# Mutational analysis of a nanobody designed against a Beggiatoa acetyltransferase

The target was an acetyltransferase, N-acetylglutamate synthase, from Beggiatoa.

Target sequence: MAFISVAEPDDLSRIQRLLIDCHLPFEDLTPAHLQRFWVVKQGLTCIASIGLEEWGDIGLLRSLAVRFPHRNNDLASELVDMAELYAKDQKLKALYLLTTTAVAFFSKRHYQLITRENFPEVLKQTAEFHSLCPATAVCMWKPL

Starting nanobody, numbered sequentially along the chain: EVQLVESGGGLVQAGGSLRLSCVASGITFGNYRTAWYRQPPGNERDWVATIWDGNTYYADSVKGRFTVSRDNAKNTLYLQMNSLEPEDTATYYCWDYYNEIWGQGTLVTVSS

Folding the sequences together gives this model.
Amino acid sequence: MAFISVAEPDDLSRIQRLLIDCHLPFEDLTPAHLQRFWVVKQGLTCIASIGLEEWGDIGLLRSLAVRFPHRNNDLASELVDMAELYAKDQKLKALYLLTTTAVAFFSKRHYQLITRENFPEVLKQTAEFHSLCPATAVCMWKPL
Amino acid sequence: EVQLVESGGGLVQAGGSLRLSCVASGITFGNYRTAWYRQPPGNERDWVATIWDGNTYYADSVKGRFTVSRDNAKNTLYLQMNSLEPEDTATYYCWDYYNEIWGQGTLVTVSS
């Protein structure tokens, strides 16, 4: 089993390197984001991550990444589980996300499709929402 | 079909300049996140520059020398490369984060 931990301030550059290597958005990350990031580390290397942005009583999952050699494990599921446990403990009412490639993965975890029109207005201000083209982005959500 | 096509690479002497282009078809860049990556010979692709919603970001190794820009009327992403160094030798790729597609790349060779 991999050891999942909350990101530390020193992990910012390691998370950014993970996201760069996975060809995922990373440029908007700040130290404040790391308070709601969970990571799997192997020595000084971050091999997997997930982030959560809290917006009132709802959350936005972001930056789910696993390095290629480790993608044959359930790290993504374990990271989502950790973020969901935190969200429930903080009494968030729902989690939201945007994805193009992971619809089946999140559907299996009981996330449901939601239209862009019904996506919470407060989340439309996020860097994640601005990064996606409306025509092919899939918005998903799960009540907690 | 969504396609990204890079051009503008070539052989250039150290200290020289090149301008790379990436033309998109089947999608519109708009103000969405797009990037340049490069793959030096024998190495993995690494990030160079990103543009989205008027914001630009650069790897430390290219700051002050490279400029990323986008012409929405032409649906084209550009990379202006100045003060080129031999370490800039690589195949340069356009990356669309949203559709998760790469272009075919354009080779830049910087000679000493």
């Amino acid at each position: 089993m991999a050891f999942i931990s909350v990101a530390e301030p020193d992990d910012l550059s390691r998370i950014q390197r993970l996201l760069i290597d996975c060809h995922l958005p990373f440029e908007d990350l700040t130290p404040a984001h790391l308070q709601r990031f969970w990571v799997v580390k192997q020595g000084l290397t971050c091999i997997a991550s997930i982030g959560l942005e809290e917006w009132g009583d709802i959350g936005l999952l972001r930056s789910l990444a696993v390095r290629f050699p480790h993608r044959n494990n359930d790290l993504a599921s374990e990271l989502v589980d950790m973020a969901e446990l935190y969200a429930k403990d903080q009494k968030l009412k729902a989690l939201y996300l945007l994805t193009t490639t992971a619809v089946a993965f999140f559907s299996k975890r009981h996330y449901q499709l939601i239209t862009r029109e019904n996506f919470p207005e407060v989340l439309k201000q996020t860097a994640e929402f601005h990064s996606l083209c409306p025509a092919t982005a899939v918005c998903m959500w799960k009540p907690l | 079909e969504v396609q990204l096509v890079e051009s503008g690479g070539g052989l250039v002497q150290a200290g020289g300049s090149l301008r790379l282009s990436c033309v998109a078809s089947g999608i519109t860049f708009g103000n969405y996140r797009t990037a340049w990556y490069r793959q030096p010979p024998g190495n993995e692709r690494d990030w160079v520059a990103t543009i989205w919603d008027g914001n630009t970001y650069y790897a430390d190794s290219v700051k002050g020398r490279f400029t990323v820009s986008r012409d929405n009327a032409k649906n084209t992403l550009y990379l202006q490369m100045n003060s080129l160094e031999p370490e800039d030798t690589a195949t340069y790729y356009c990356w669309d984060y949203y559709n998760e597609i790469w272009g075919q790349g354009t080779l830049v060779t910087v000679s000493s």

All structures and binding changes were predicted by a computational model, and none was measured.

## CDR2, CDR3 and the target loops

The first design, Y57L/Y97N, was predicted to improve binding greatly. In CDR2, Tyr57 had rested against target Glu27, whereas Leu57 also reached Phe26, a suitable partner for an aliphatic side chain. In CDR3, Tyr97 had lain against target His23, Leu24 and Pro25, while Asn97 hydrogen-bonded to the backbone of target Leu132. The nanobody shifted as well, its Arg33 gaining a main-chain hydrogen bond with target Ser131 and its Tyr37 leaving target Ile20 and His23. Neither mutation could be credited alone, and both were carried forward in the reference, the best design so far.

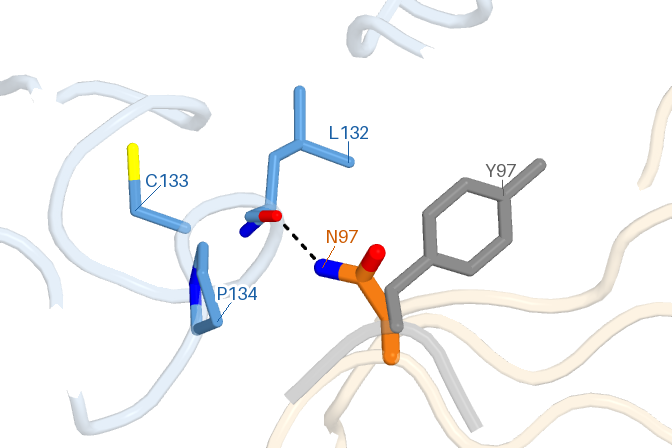
Y97N near target Leu132, Cys133 and Pro134, with the old binder laid onto the new pose, the old side chain gray, the new one orange and target residues blue. Each close-up shows one of several predicted models, with close polar atoms joined by dashes; the discussion ignores those that don't recur across predictions.

Relative to this reference, L57Y/E100I was predicted to impair binding severely. Restoring Tyr57 gave up the contact with target Phe26. In CDR3, Ile100 still touched target Pro134 but could not reproduce the hydrogen bond from Glu100 to target Thr136. Either loss may have contributed, and the reference was kept.

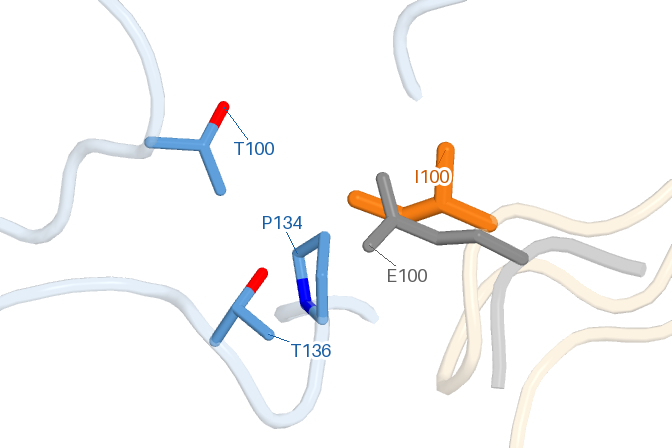
The binder mutation E100I beside target Thr100, Pro134 and Thr136.

## The surface around target Glu27 and Ser131

R33L/Y98I also brought a large predicted impairment. Arg33 in CDR1 had formed a salt bridge with target Glu27 and leaned on Leu132, while Tyr98 in CDR3 had covered target Pro134 and Ala135. The variant could not be placed reliably, so its contacts were unknown. Leucine cannot pair with a carboxylate, however, and isoleucine has no flat ring to lay against a proline.

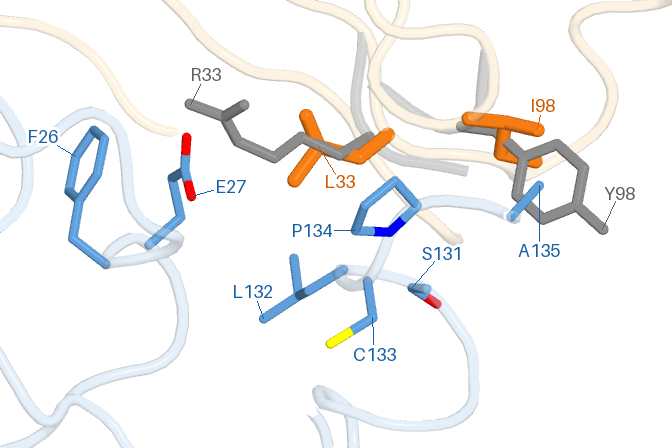
R33L/Y98I laid onto the reference pose, near target Glu27, Leu132, Pro134 and Ala135.

The model predicted that R33K/W52L/N97H would strongly impair binding. In the reference, Trp52 of CDR2 spanned target Glu27, Asp28 and Leu132, sharing partners with Arg33, and Asn97 bonded to the backbone of that same leucine. No dependable complex emerged for the variant. Lysine preserved the positive charge, so charge at position 33 was apparently insufficient once the broad indole and the small amide had also been replaced.

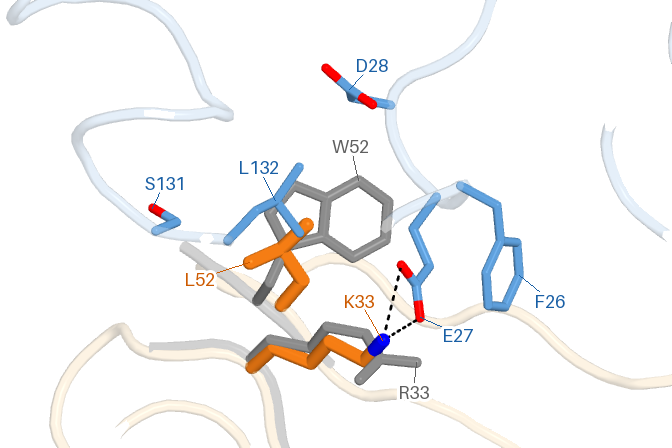
R33K/W52L with target Glu27, Asp28, Ser131 and Leu132.

With Y32W/T50R, predicted binding was again heavily impaired, and the nanobody's position became uncertain. Tyr32 in CDR1 had touched target Ser131, and Thr50 in CDR2 had hydrogen-bonded to target Glu27. Although arginine complements glutamate in charge, it may have been too long for a site suited to threonine, particularly with binder Arg33 already engaging that carboxylate.

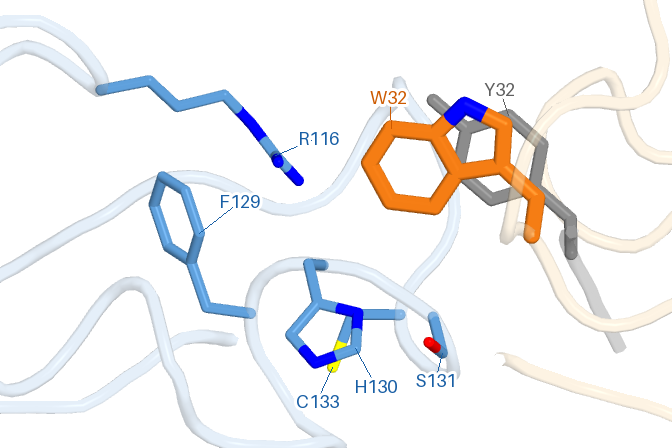
Y32W near target Phe129, His130 and Ser131.

Y32W/L57P was predicted to impair binding by a wide margin. Trp32 only grazed target Ser131, and Pro57 kept the contact with target Glu27 but lost Phe26. Proline also constrains the backbone, which may have added to the cost. Because this design could still be positioned with Trp32 present, T50R seemed the likelier source of the previous design's uncertain placement.

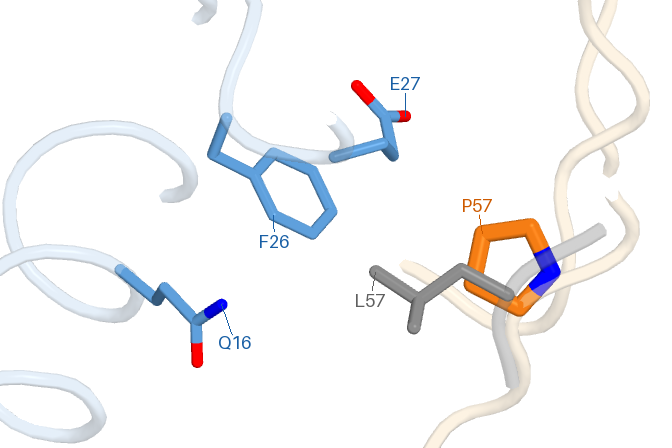
L57P beside target Gln16, Phe26 and Glu27.

A large impairment was likewise predicted for N31D/L57Y. Asn31 in CDR1 had hydrogen-bonded to target His130, whereas the similarly sized but negative Asp31 merely brushed target Ser131. Tyr57 once more failed to reach target Phe26. Both designs that restored this tyrosine had thus fared badly, which suggested a role for the leucine, although neither tested it alone.

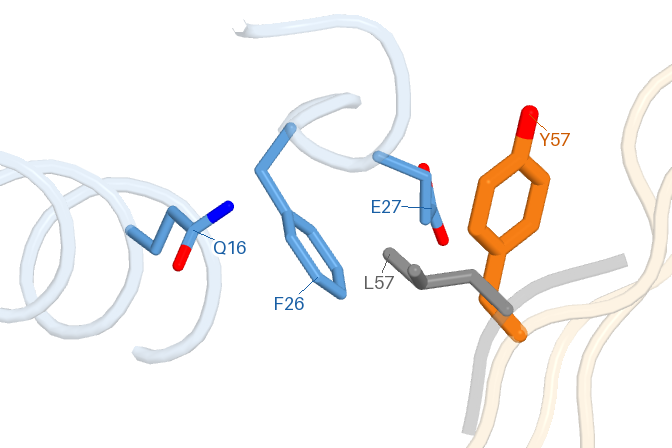
L57Y with target Gln16, Phe26 and Glu27.

## The CDRs along target His130 to Thr136

Y98P/E100D, made from the same reference, sharply impaired predicted binding and left no trustworthy model of the complex. Tyr98 had shared a main-chain hydrogen bond with target Ala135, an arrangement that proline, with its restricted backbone and missing amide hydrogen, could disturb. Asp100 retained the charge of glutamate but was one methylene shorter, possibly too short to reach target Thr136.

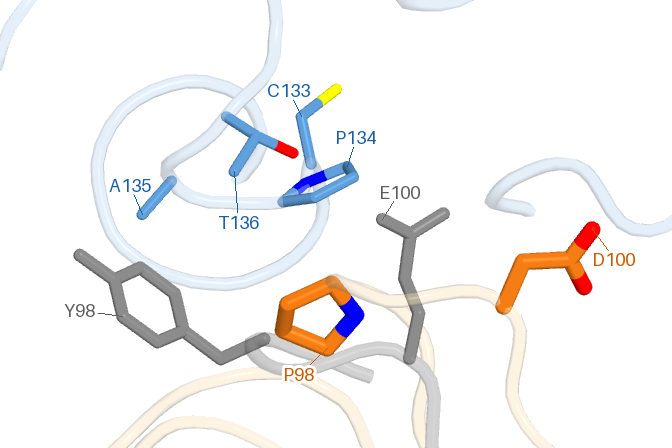
Y98P/E100D alongside target Cys133, Pro134, Ala135 and Thr136.

N31S/L57N/Y98F was predicted to impair binding, though less severely. Phe98 preserved the contacts of tyrosine with target Pro134 and Ala135, suggesting that they did not need the hydroxyl. Ser31 exchanged the bond to target His130 for a backbone hydrogen bond with Ser131, from which binder Tyr32 withdrew. The polar Asn57 bonded to the backbone of target Glu27 but gave up the packing on Phe26 and Glu27. The new hydrogen bonds apparently did not repay these losses.

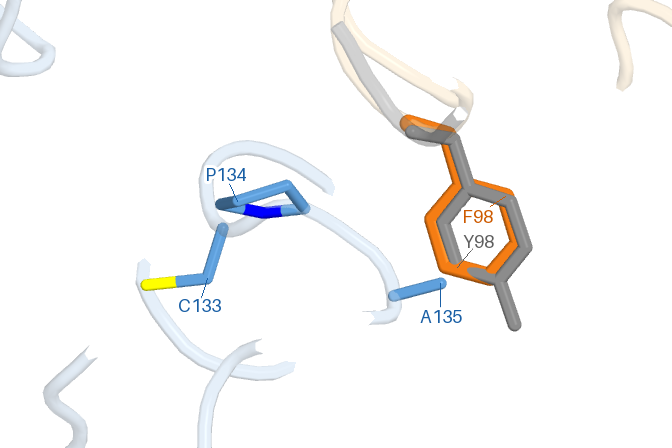
Y98F next to target Cys133, Pro134 and Ala135.

For R33G/T50N/N97H, the predicted impairment was large, and no reliable binding geometry was found. Glycine removed the side chain that had paired with target Glu27, while T50N altered another hydrogen-bonding partner of that residue. His97 put a bulkier ring where asparagine had met the backbone of target Leu132. The design may therefore have loosened its hold on both target loops at once.

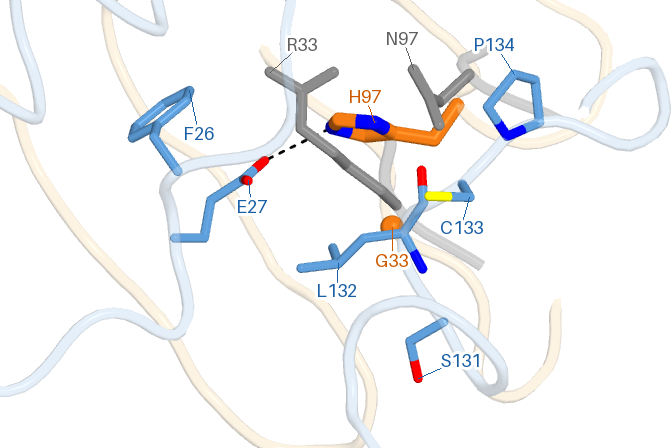
R33G/N97H near target Glu27, Ser131 and Leu132.

Y32D/R33S/E100R was expected to impair binding greatly, and its orientation could not be established. It removed the ring that had rested on target Ser131 and the positive charge facing target Glu27, and it reversed the charge beside target Pro134 and Thr136. A more negative CDR1 would plausibly be a poor match for the target's acidic Glu27 and Asp28, although the three effects could not be separated.

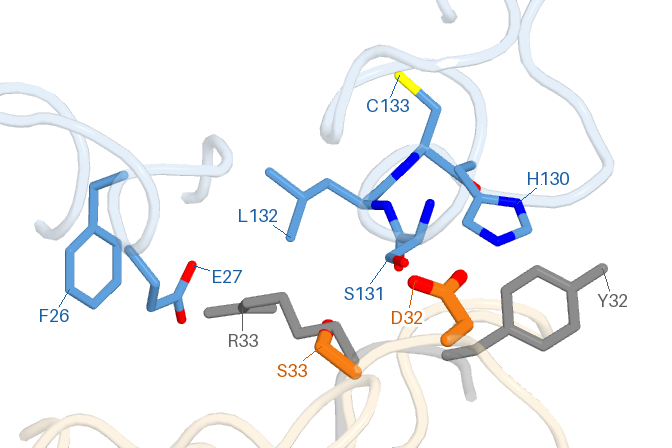
Y32D/R33S laid onto the reference pose, with target Glu27, His130, Ser131 and Leu132.

Predicted binding was also greatly impaired by N97Y/Y98A, for which no convincing complex was obtained. Tyr97 had been accommodated in the starting design, but in a different pose, and it may not have fitted where asparagine approached target Leu132. Alanine at position 98 could in principle keep a main-chain bond, yet it offered only a methyl group to target Pro134 and Ala135.

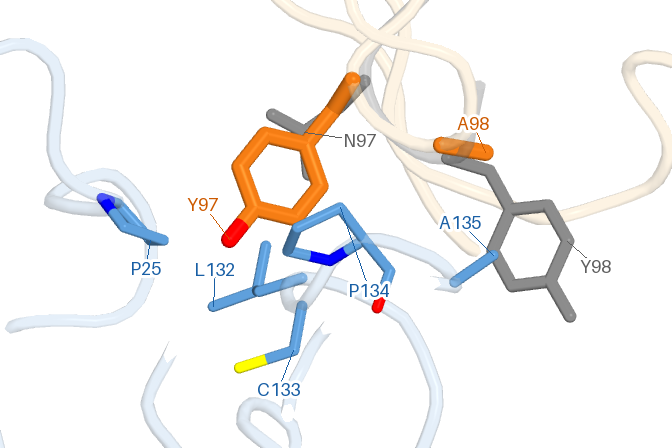
N97Y/Y98A superimposed on the reference pose, near target Pro25, Leu132, Pro134 and Ala135.

L57I/Y98V was predicted to impair binding strongly, again without a dependable placement. Both new residues were hydrophobic, but both branch close to the backbone. Isoleucine might not have matched the fit of leucine against target Phe26, and valine had much less surface than tyrosine to spread over target Pro134. Hydrophobicity alone seemed inadequate at one or both sites.

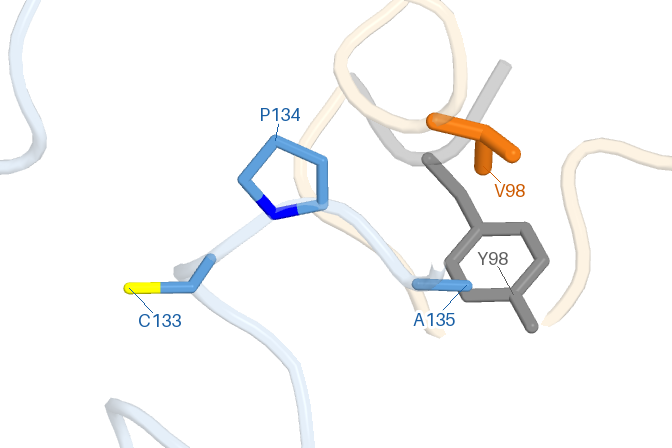
Y98V beside target Cys133, Pro134 and Ala135.

N31G/D53W produced a severe predicted impairment, and its contacts could not be assigned. Glycine removed the amide that had bonded to target His130 and probably made CDR1 more flexible. Asp53 in CDR2 had only skimmed target His130 and Ser131, so its old contacts explained little, although tryptophan could have crowded that edge of the interface. The reference remained Y57L/Y97N.

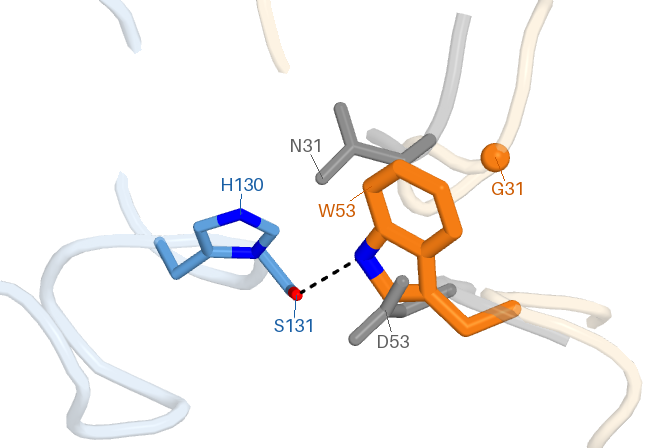
N31G/D53W with target His130 and Ser131.

N31R/N97S/Y98W was predicted to improve binding. Where Asn31 had simply hydrogen-bonded to target His130, the longer Arg31 lay against it, bonded to its side chain and backbone, and added a backbone hydrogen bond with target Ser131. Trp98 retained the contacts with target Pro134 and Ala135 and extended to Arg116, a favorable type of neighbor for an indole ring.

Ser97 lost the bond that asparagine had made to the backbone of target Leu132 and scarcely met the target. Binder Arg33, however, now bonded to that backbone and touched target Pro25, while binder Asp53 gained a hydrogen bond to target His130. The gain plausibly reflected this wider network, with no single mutation isolated. All three were carried into the new reference.

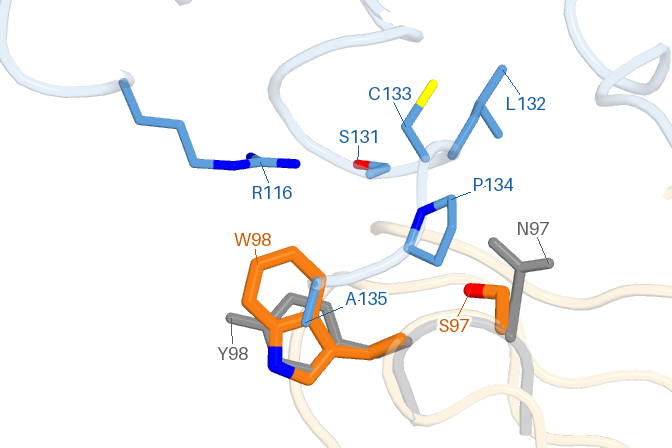
N97S/Y98W near target Arg116, Leu132, Pro134 and Ala135.

## CDR1 and CDR2 at target Phe26, Glu27 and His130

Against the new reference, Y32N/L57M was predicted to impair binding. Met57 contacted target Phe26 and Glu27 as leucine had, but Asn32 hardly reached target Ser131. In addition, binder Arg31 lost its bond to the backbone of target His130, and binder Asp53 lost its bond to the same residue. The Tyr32 ring may therefore have helped to position its neighbors, although a cost from methionine could not be excluded.

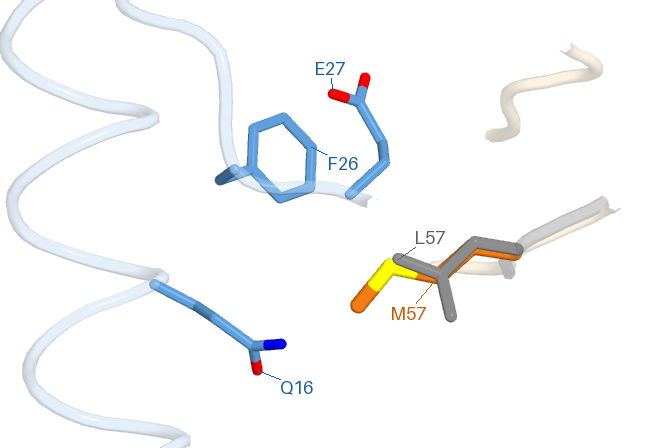
L57M alongside target Gln16, Phe26 and Glu27.

The model predicted a large impairment for Y32M/T50A/D53T and could not settle on a pose. Ala50 lacked the hydroxyl that had bonded to target Glu27, Thr53 lacked the carboxylate that had faced target His130, and Met32 replaced the ring at target Ser131 with a flexible chain. Polar contacts with both target segments were probably weakened together.

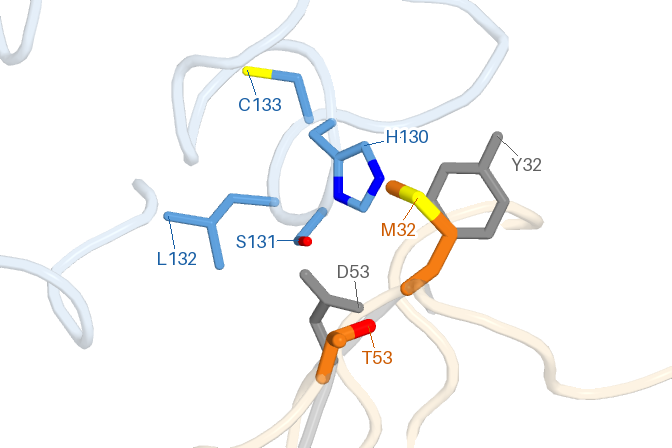
Y32M/D53T near target His130, Ser131, Leu132 and Cys133.

R33Y/D53F/W98Y was predicted to impair binding severely, with no credible complex to inspect. Aromatic rings replaced the charged partners of target Glu27 and His130, and the indole that had reached target Arg116 was removed. Since Tyr98 had been compatible with the earlier reference, the mutations at positions 33 and 53 were the more likely causes. None was retained.

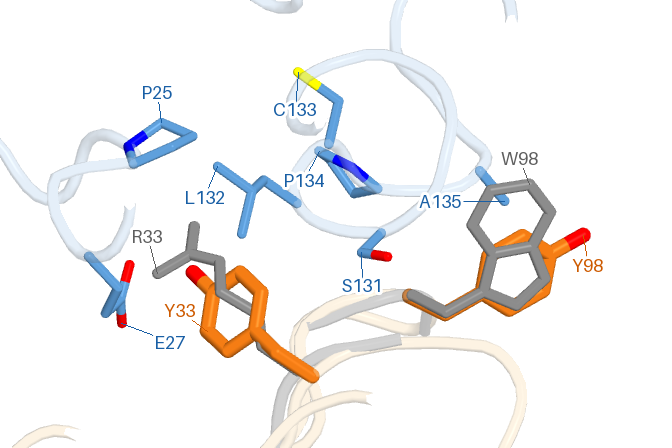
R33Y/W98Y laid onto the reference pose, with target Pro25, Glu27, Leu132, Pro134 and Ala135.

## The interface as a whole

The best design overall was N31R/Y57L/Y97S/Y98W relative to the start. It was predicted to improve binding greatly over the starting nanobody, although confidence in its modelled interface was only moderate.

Final sequence: EVQLVESGGGLVQAGGSLRLSCVASGITFGRYRTAWYRQPPGNERDWVATIWDGNTLYADSVKGRFTVSRDNAKNTLYLQMNSLEPEDTATYYCWDSWNEIWGQGTLVTVSS

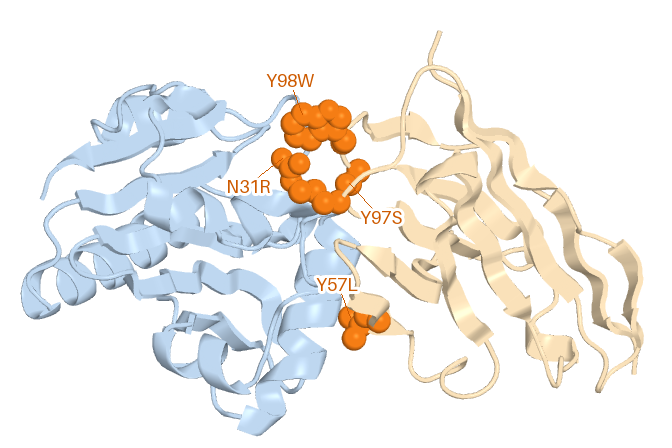
The final complex, with the target pale blue, the binder pale orange and the side chains that differ from the start as orange spheres.

The predictions favored a binder that engaged two target segments together, Pro25 to Asp28 and His130 to Thr136. Binder Arg33 and Trp52 bridged them, and Thr50 offered a small hydroxyl-bearing partner to target Glu27. Every design that altered one of these three lost its reliable pose, though always alongside other mutations. In the framework, Asp46 paired with target Arg17 and Trp47 covered target Ile20 and Phe26, but neither position was varied.

Around this core, the favored binder had leucine at position 57 against target Phe26, and an aromatic ring at 98, tryptophan in the best design, over target Pro134 and Ala135. It met target His130 and Ser131 with a long hydrogen-bond donor at 31, tyrosine at 32 and aspartate at 53. It also kept a small polar residue at 97 and a glutamate at 100 that reached target Thr136.

Because all mutations were tested in combination, these preferences remained inferences. Within that limit, the predictions argued against removing the charge at binder position 33, placing bulky residues at 50, 53 or 97, stripping the rings from 32, 52 or 98, and trading the nonpolar contact with target Phe26 for a polar one.